Fitting a nanobody to a BrnT family toxin

A tryptophan sits on a strand of our target, a BrnT family toxin from Alphaproteobacteria, in a site that mixes greasy side chains with acidic ones. The binder is a 126-residue nanobody with three binding loops, CDR1, CDR2 and CDR3.

Target sequence: MAEWDREKNRSNQAKHGVAFEDFERFNWEFAACFDIQCVDGEEREVWIGPIDDTLHVAVLTMRDDIERLISLRRATSREVELWRREF

Starting nanobody: EVQLVESGGGLVQAGDSLRLSCTASGRTISNAIMAWFRQAPGKEREFVSVIWTIIGRTDYADSVRGRFSISADSAKNTVYLQMNSLKPEDTAVYYCAVRLGYFSAGYYRVSAYAHWGQGTQVTVSS

Modelled complex:
Amino acid sequence: MAEWDREKNRSNQAKHGVAFEDFERFNWEFAACFDIQCVDGEEREVWIGPIDDTLHVAVLTMRDDIERLISLRRATSREVELWRREF
Amino acid sequence: EVQLVESGGGLVQAGDSLRLSCTASGRTISNAIMAWFRQAPGKEREFVSVIWTIIGRTDYADSVRGRFSISADSAKNTVYLQMNSLKPEDTAVYYCAVRLGYFSAGYYRVSAYAHWGQGTQVTVSS
Repeated sequence: MAEWDREKNRSNQAKHGVAFEDFERFNWEFAACFDIQCVDGEEREVWIGPIDDTLHVAVLTMRDDIERLISLRRATSREVELWRREF
Repeated sequence: EVQLVESGGGLVQAGDSLRLSCTASGRTISNAIMAWFRQAPGKEREFVSVIWTIIGRTDYADSVRGRFSISADSAKNTVYLQMNSLKPEDTAVYYCAVRLGYFSAGYYRVSAYAHWGQGTQVTVSS
């Protein structure tokens, strides 16, 4: 169960047109981790998977044993292609 | 439903090598996060190794780093744990586990994994 910052959710909506609440419908059964990044000593996982019928990219991090959603956006055509190779 | 079946355990001498296998059914492992844990008598189940199969990243508990190697064969839907230079303290039941998407408190933790195999016994004698 991921948590998120309300201010980060607002900025994500302004930038990407996607509310973090939509992540509650993220279909983990058809999702996979396509990248792991380390930013300032903080590990971030990049997941691609569907919300309803549209593939999204979710960026997640772990801080103090709490899973946090940092970014949520619709997948690009290239990311859809990457996902299709695995699903 | 995901099912995991471990195999390859047995009785070996200190210094020997052994390769464990974990074959999955009901889901391909090609896009999974797979791990090995072990449980010695009277102890808690502890992390051994993990692999993010798409990106090929691996990690290991300090106690096995340099001796154990995790790998995946997507064509056989199987994850392996190659255990070299075995020691008596490696004696345990070894479990395979799969993480089904939730990013948990840490991949070292039992709670990060949704499905588990039945385990395979490894016994290392002096």

Every structure and binding change here is computed from modelled interfaces, and none is measured. Numbering runs sequentially along each chain. Each candidate makes replacements in the best design so far, initially the starting nanobody, and is compared with it.

1. Problem: If R109Q were the only change, would binding stay the same? Solution: No, it is predicted to decrease. R109, in the binder's CDR3, forms a salt bridge with target D65. Glutamine can hydrogen-bond but has no positive charge, and the model cannot place this candidate confidently. Losing the charge pair is a likely cause.

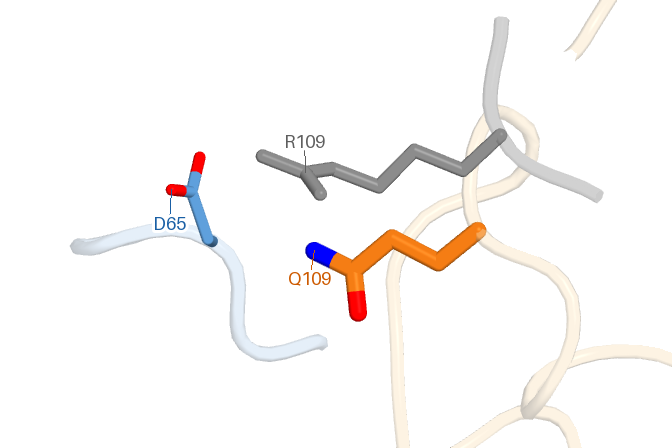
R109Q beside target D65, with the old side chain gray, the new one orange and target residues blue, as in all the close-ups. The close-ups each come from a single predicted structure, whose polar contacts are dashed; only those that persist from model to model count as bonds in the text.

2. Problem: Should we worry that R57L and G101L might wreck binding? Solution: Yes, binding is predicted to worsen. R57 in CDR2 lies against target I36 and pairs with target E43, while G101 in CDR3 only grazes target W28. Leucine cancels the charge at one position and adds bulk at the other. No reliable pose emerges, and either replacement could be responsible.

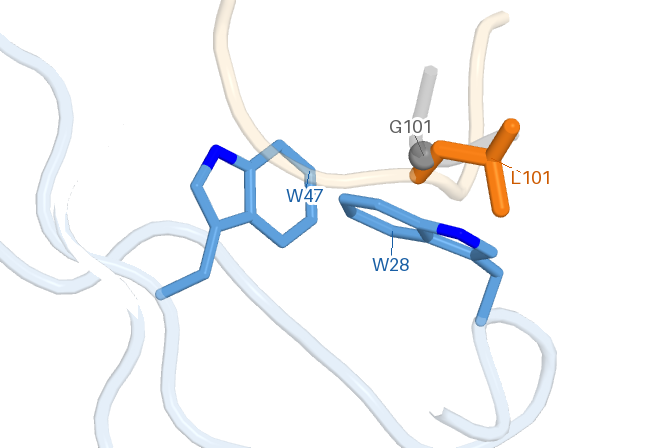
G101L near target W28 and W47, laid onto the earlier design's pose.

3. Problem: Do I54V and A105L make a better binder? Solution: No, a worse one, the model predicts. In CDR2, the shorter V54 still meets target F34 and E86. In CDR3, L105 brushes target M62 as alanine did, but no longer D65. Elsewhere, hydrogen bonds disappear from binder S30 and N31 to target E86, and from binder W52 to target E45. The pair may subtly shift how the loops sit.

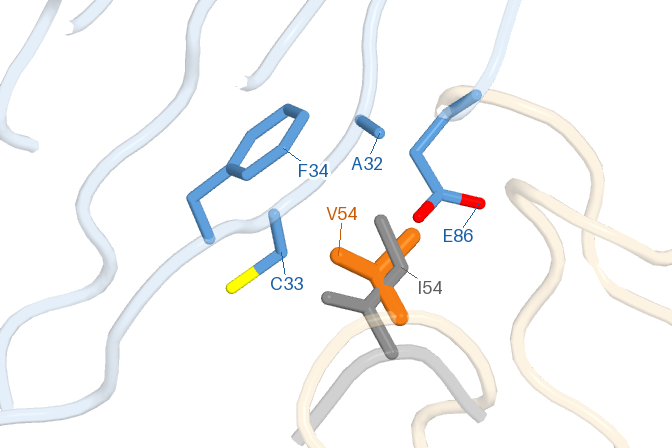
I54V with target A32, C33, F34 and E86.

4. Problem: After I55A, does binding go down? Solution: Yes, predicted binding goes down sharply. I55 in CDR2 lies along target strand residues F34, D35 and I36. Alanine leaves only a methyl group to cover that stretch, and the complex becomes uncertain. With no other replacement involved, this suggests that the hydrophobic bulk of isoleucine matters here.

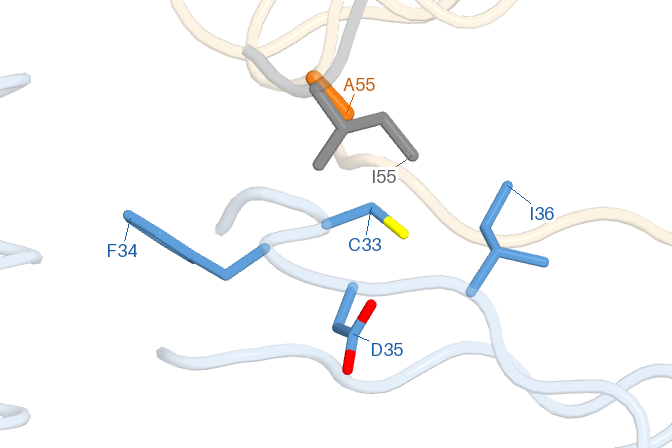
I55A beside target C33 through I36, laid onto the earlier design's pose.

5. Problem: Assume I33S is introduced. Is binding predicted to drop? Solution: Yes, it is predicted to drop. The binder's I33, in CDR1, rests on the target's strand tryptophan, W47. Small, polar serine makes no consistent contact, and binder N31 also loses its hydrogen bond to the backbone of target E86. The broad ring appears to need a greasy partner that can reach it.

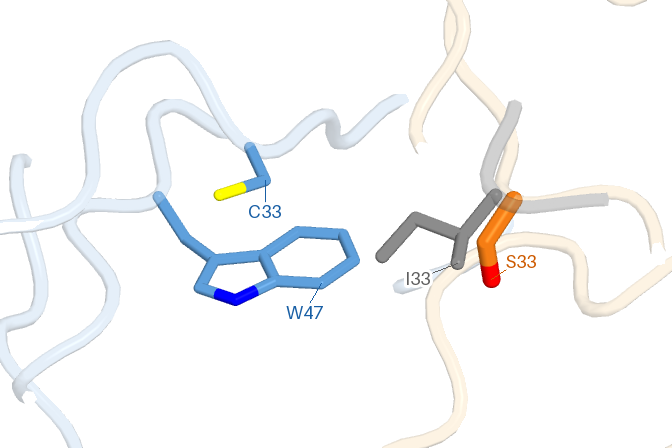
I33S with target C33 and W47.

6. Problem: Should we expect N31W to boost binding? Solution: No, expect a decline. N31 in CDR1 nestles against target A32 and F87 while hydrogen-bonding to the backbone of target E86. Tryptophan offers more surface, but the model finds no convincing arrangement for it. The space is probably too tight for its fused rings.

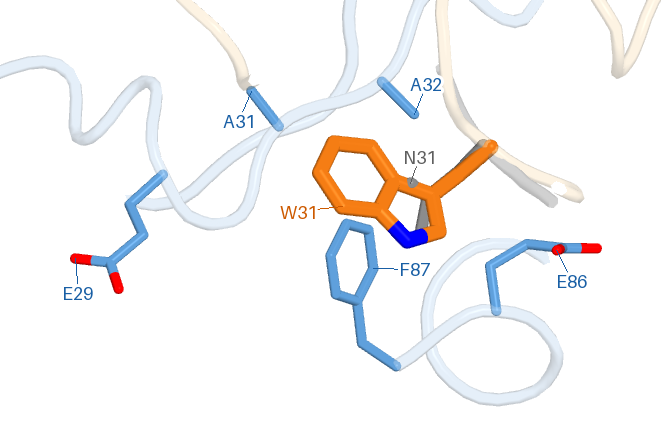
N31W among target E29, A31, A32, E86 and F87.

7. Problem: With I54Y, G101Q and Y107D as the only differences, would binding hold level? Solution: No, it is predicted to fall steeply, and the pose is unresolved. The binder's I54 fits against target F34 and E86, G101 skims target W28, and Y107 in CDR3 has no lasting contact. The candidate enlarges the first two and brings a negative charge to an acidic site. Any of these could hurt.

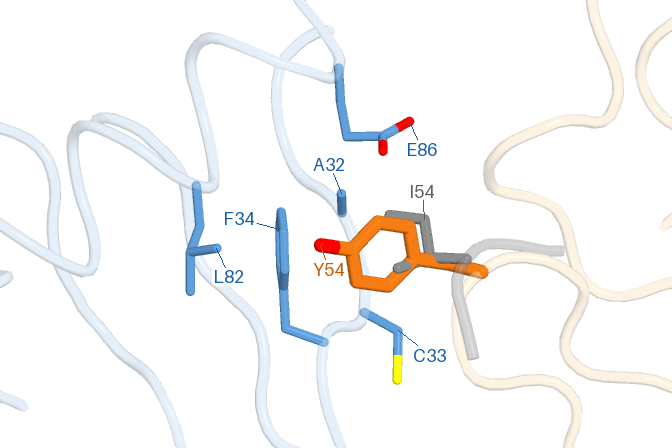
I54Y with target A32, C33, F34, L82 and E86.

8. Problem: Is there reason to fear Y102F together with G106Q? Solution: Yes, predicted binding is far worse. In CDR3, Y102 leans on target M1 and W28, and G106 only just reaches target M62. The replacements remove a hydroxyl and put a long side chain on a flexible glycine position. With no trustworthy pose, the contacts cannot tell us which matters.

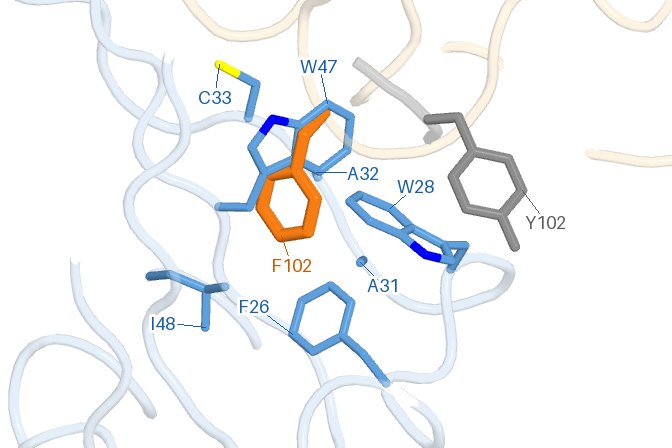
Y102F laid onto the earlier design's pose, with target residues including F26, W28 and W47.

9. Problem: Does I54M improve the binder? Solution: No, it makes a much worse one in the prediction. Methionine is hydrophobic like isoleucine, yet the CDR2 contact with target F34 and E86 gives way to an uncertain complex. Greasiness alone seems insufficient, and a longer, unbranched chain may fit this spot poorly.

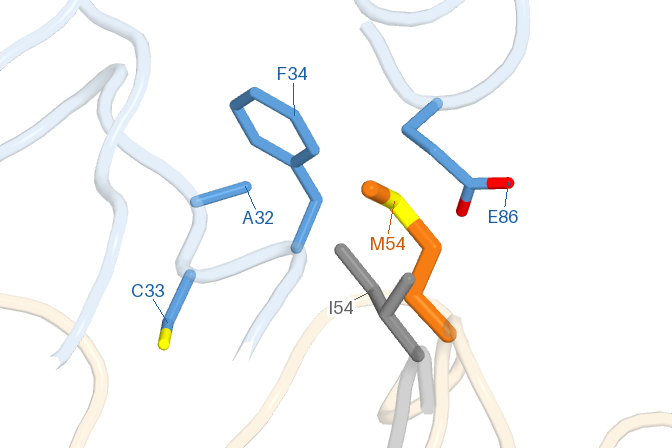
I54M with target A32, C33, F34 and E86.

10. Problem: After N31T, G106S and R109K, does binding go down? Solution: No, predicted binding goes up instead. The compact T31 sits against target A32, E86 and F87, without asparagine's hydrogen bond. S106 still only grazes target M62, and K109 preserves the salt bridge to target D65. Binder F103 picks up target W28 as binder Y102 loosens from it, and binder S30 loses its bond to target E86. No single replacement can claim the gain, and all three carry forward in the best design so far.

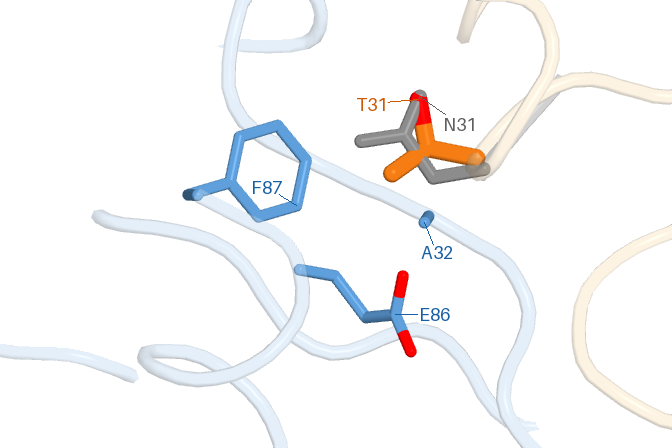
N31T with target A32, E86 and F87.

11. Problem: Suppose we add G101L and Y102F. Is binding predicted to drop? Solution: Yes, by a wide margin. Both CDR3 residues now touch target W28 only lightly, and G101 also skims target W47. More hydrophobic side chains might seem suited to those rings, but the model cannot settle on a pose. Every candidate that replaces G101 fares badly, hinting at a need for little bulk, though it is never replaced alone.

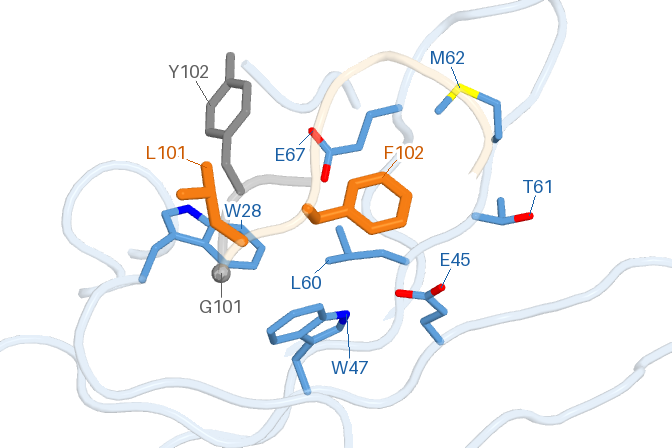
Y102F and G101L laid onto the earlier design's pose, with target residues including W28, W47 and E67.

12. Problem: Should we expect a boost from I54L? Solution: Yes, a boost is predicted. Leucine keeps the contacts with target F34 and E86, and the changes appear around it. Binder I55 gains target C33, binder Y102 gains target M1, and binder R99 switches its salt bridge from target E45 to E67. Binder F103 lets go of target E45 and T61. Leucine is isoleucine's size but branches farther from the backbone, which may seat CDR2 better. L54 carries forward.

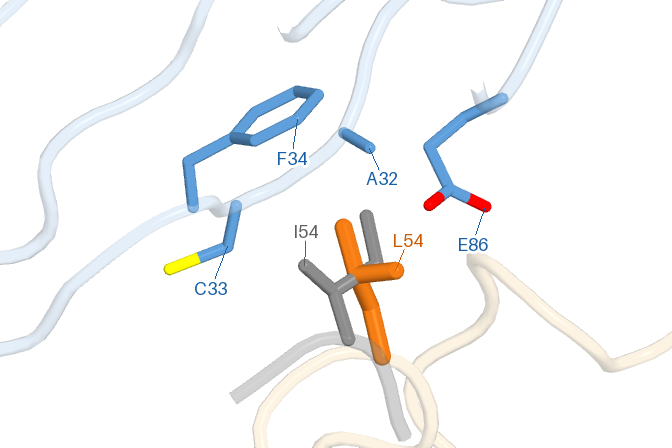
I54L with target A32, C33, F34 and E86.

13. Problem: If only T31Y and Y102L changed, would binding remain the same? Solution: No, it is predicted to decrease greatly. Binder T31 tucks against target A32 and F87, while binder Y102 now spreads across target M1, A2, W28 and E67. The candidate adds a ring in the first spot and removes one from the second, leaving no dependable pose. Crowding would echo N31W, but the lost ring could also contribute.

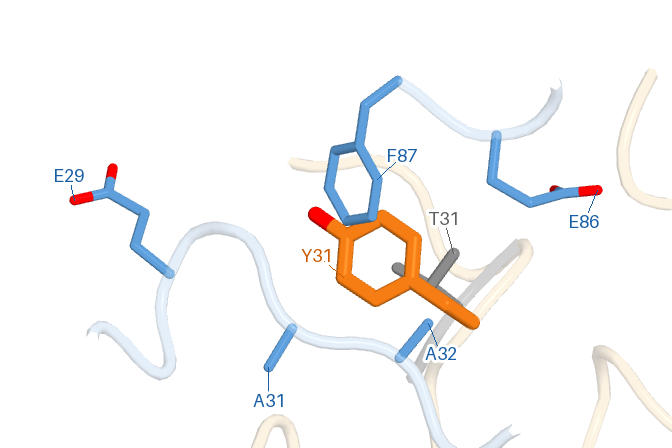
T31Y among target E29, A31, A32, E86 and F87.

14. Problem: Should we worry about making W52Y and Y107R? Solution: No, they are predicted to enhance binding. In CDR2, Y52 does what tryptophan did, covering target C33, I36 and E45 and hydrogen-bonding to E45. In CDR3, R107 forms salt bridges with target E43 and E45, where tyrosine had no stable partner. Binder Y108 loses a hydrogen bond to target D65. The new charge pairing is a plausible explanation, although neither replacement is tested alone. Both join the best design so far.

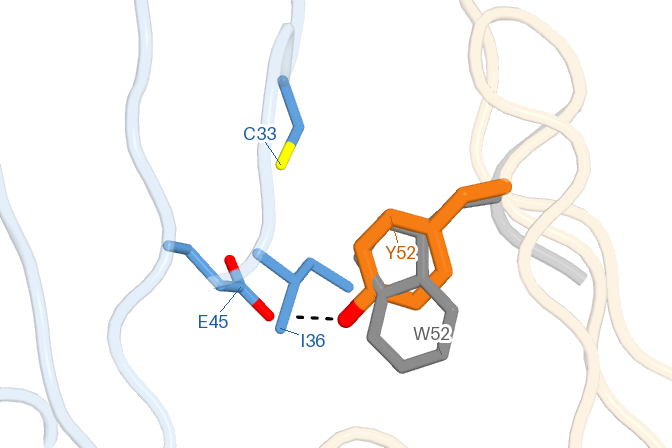
W52Y with target C33, I36 and E45.

15. Problem: Do T31L and Y52E give a better binder? Solution: No, a far worse one is predicted, with its placement in doubt. Leucine enlarges the binder residue that meets target A32, E86 and F87. Glutamate removes the ring covering target C33 and I36 and puts a negative charge near target E45. Crowding, repulsion or both could be at work.

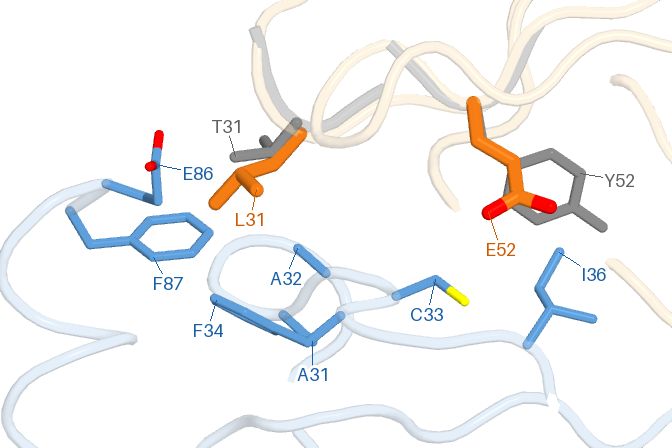
T31L and Y52E laid onto the earlier design's pose, with target residues including A32, I36, E86 and F87.

16. Problem: After Y102F alone, does binding go down? Solution: No, predicted binding stays about level. Binder Y102 now touches target M1 and hydrogen-bonds to the backbone of M1 and A2. Phenylalanine gives up those bonds but lies against target M1, A2, W28 and E67, apparently an even trade. This casts suspicion on its earlier companions, G106Q and G101L, although those candidates had different backgrounds. Tyrosine stays.

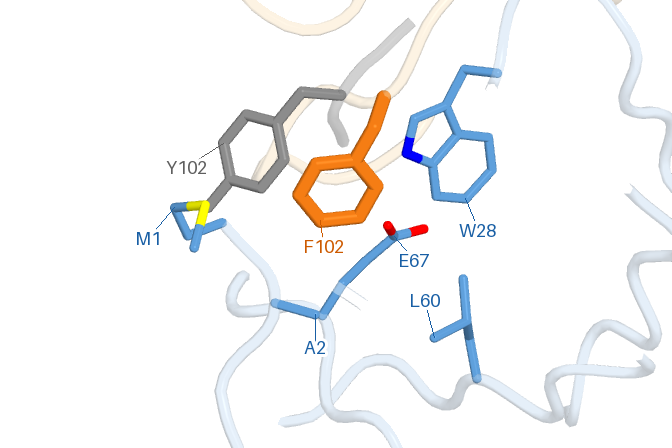
Y102F with target M1, A2, W28, L60 and E67.

17. Problem: Assume Y52W, I55H and K109Y are introduced. Is binding predicted to drop? Solution: Yes, heavily, and no clear pose remains. Tryptophan has already served against target C33, I36 and E45, so the other replacements look more suspect. Histidine puts a polar ring where isoleucine lines target F34 through I36, and tyrosine removes the charge facing target D65. Both concerns echo I55A and R109Q, but their effects cannot be separated here.

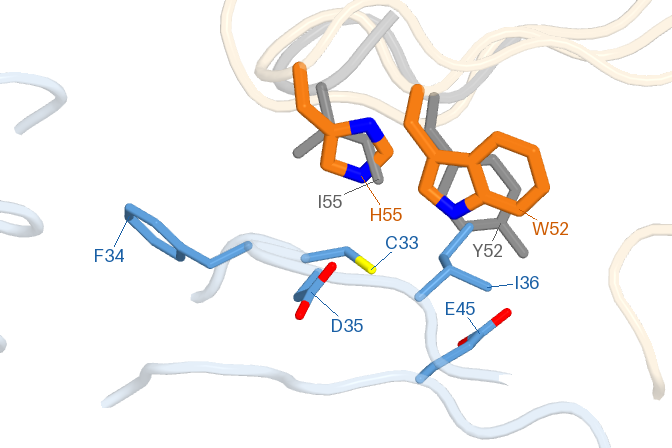
I55H and Y52W with target C33 through I36 and E45.

The best design overall is candidate 14, which carries N31T, W52Y, I54L, G106S, Y107R and R109K. Its modelled interface is confident, and it is predicted to bind far better than the starting nanobody.

Final sequence: EVQLVESGGGLVQAGDSLRLSCTASGRTISTAIMAWFRQAPGKEREFVSVIYTLIGRTDYADSVRGRFSISADSAKNTVYLQMNSLKPEDTAVYYCAVRLGYFSASRYKVSAYAHWGQGTQVTVSS

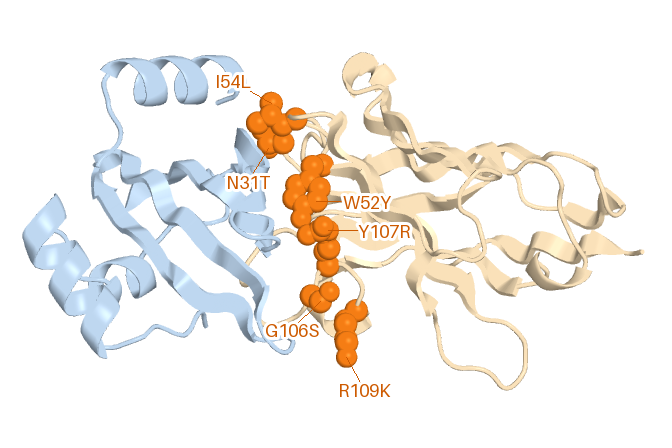
The final complex, with the target pale blue, the binder pale orange and side chains that differ from the start as orange spheres.

So what does this target want? The predictions favor hydrophobic side chains of the right shape along its strands: binder I33 on target W47, I55 along target F34 through I36, and leucine at binder position 54 against target F34 and E86. They favor compact T31 by target A32 and F87, and an aromatic hydrogen-bond donor at position 52 facing target E45. In CDR3, either tyrosine or phenylalanine suits position 102 at the target's N terminus, while F103, never varied, meets target W28 and E67.

Around this packing, the favored design answers acids with positive charges: binder R57 for target E43, R107 for E43 and E45, R99 for E67, and K109 for D65. The predictions argue against shrinking binder I33 or I55, putting methionine at 54 or a bulky residue at 31, and neutralizing 109. Enlarging G101 and adding acids at 52 or 107 also look unfavorable, though that evidence comes only from combined replacements.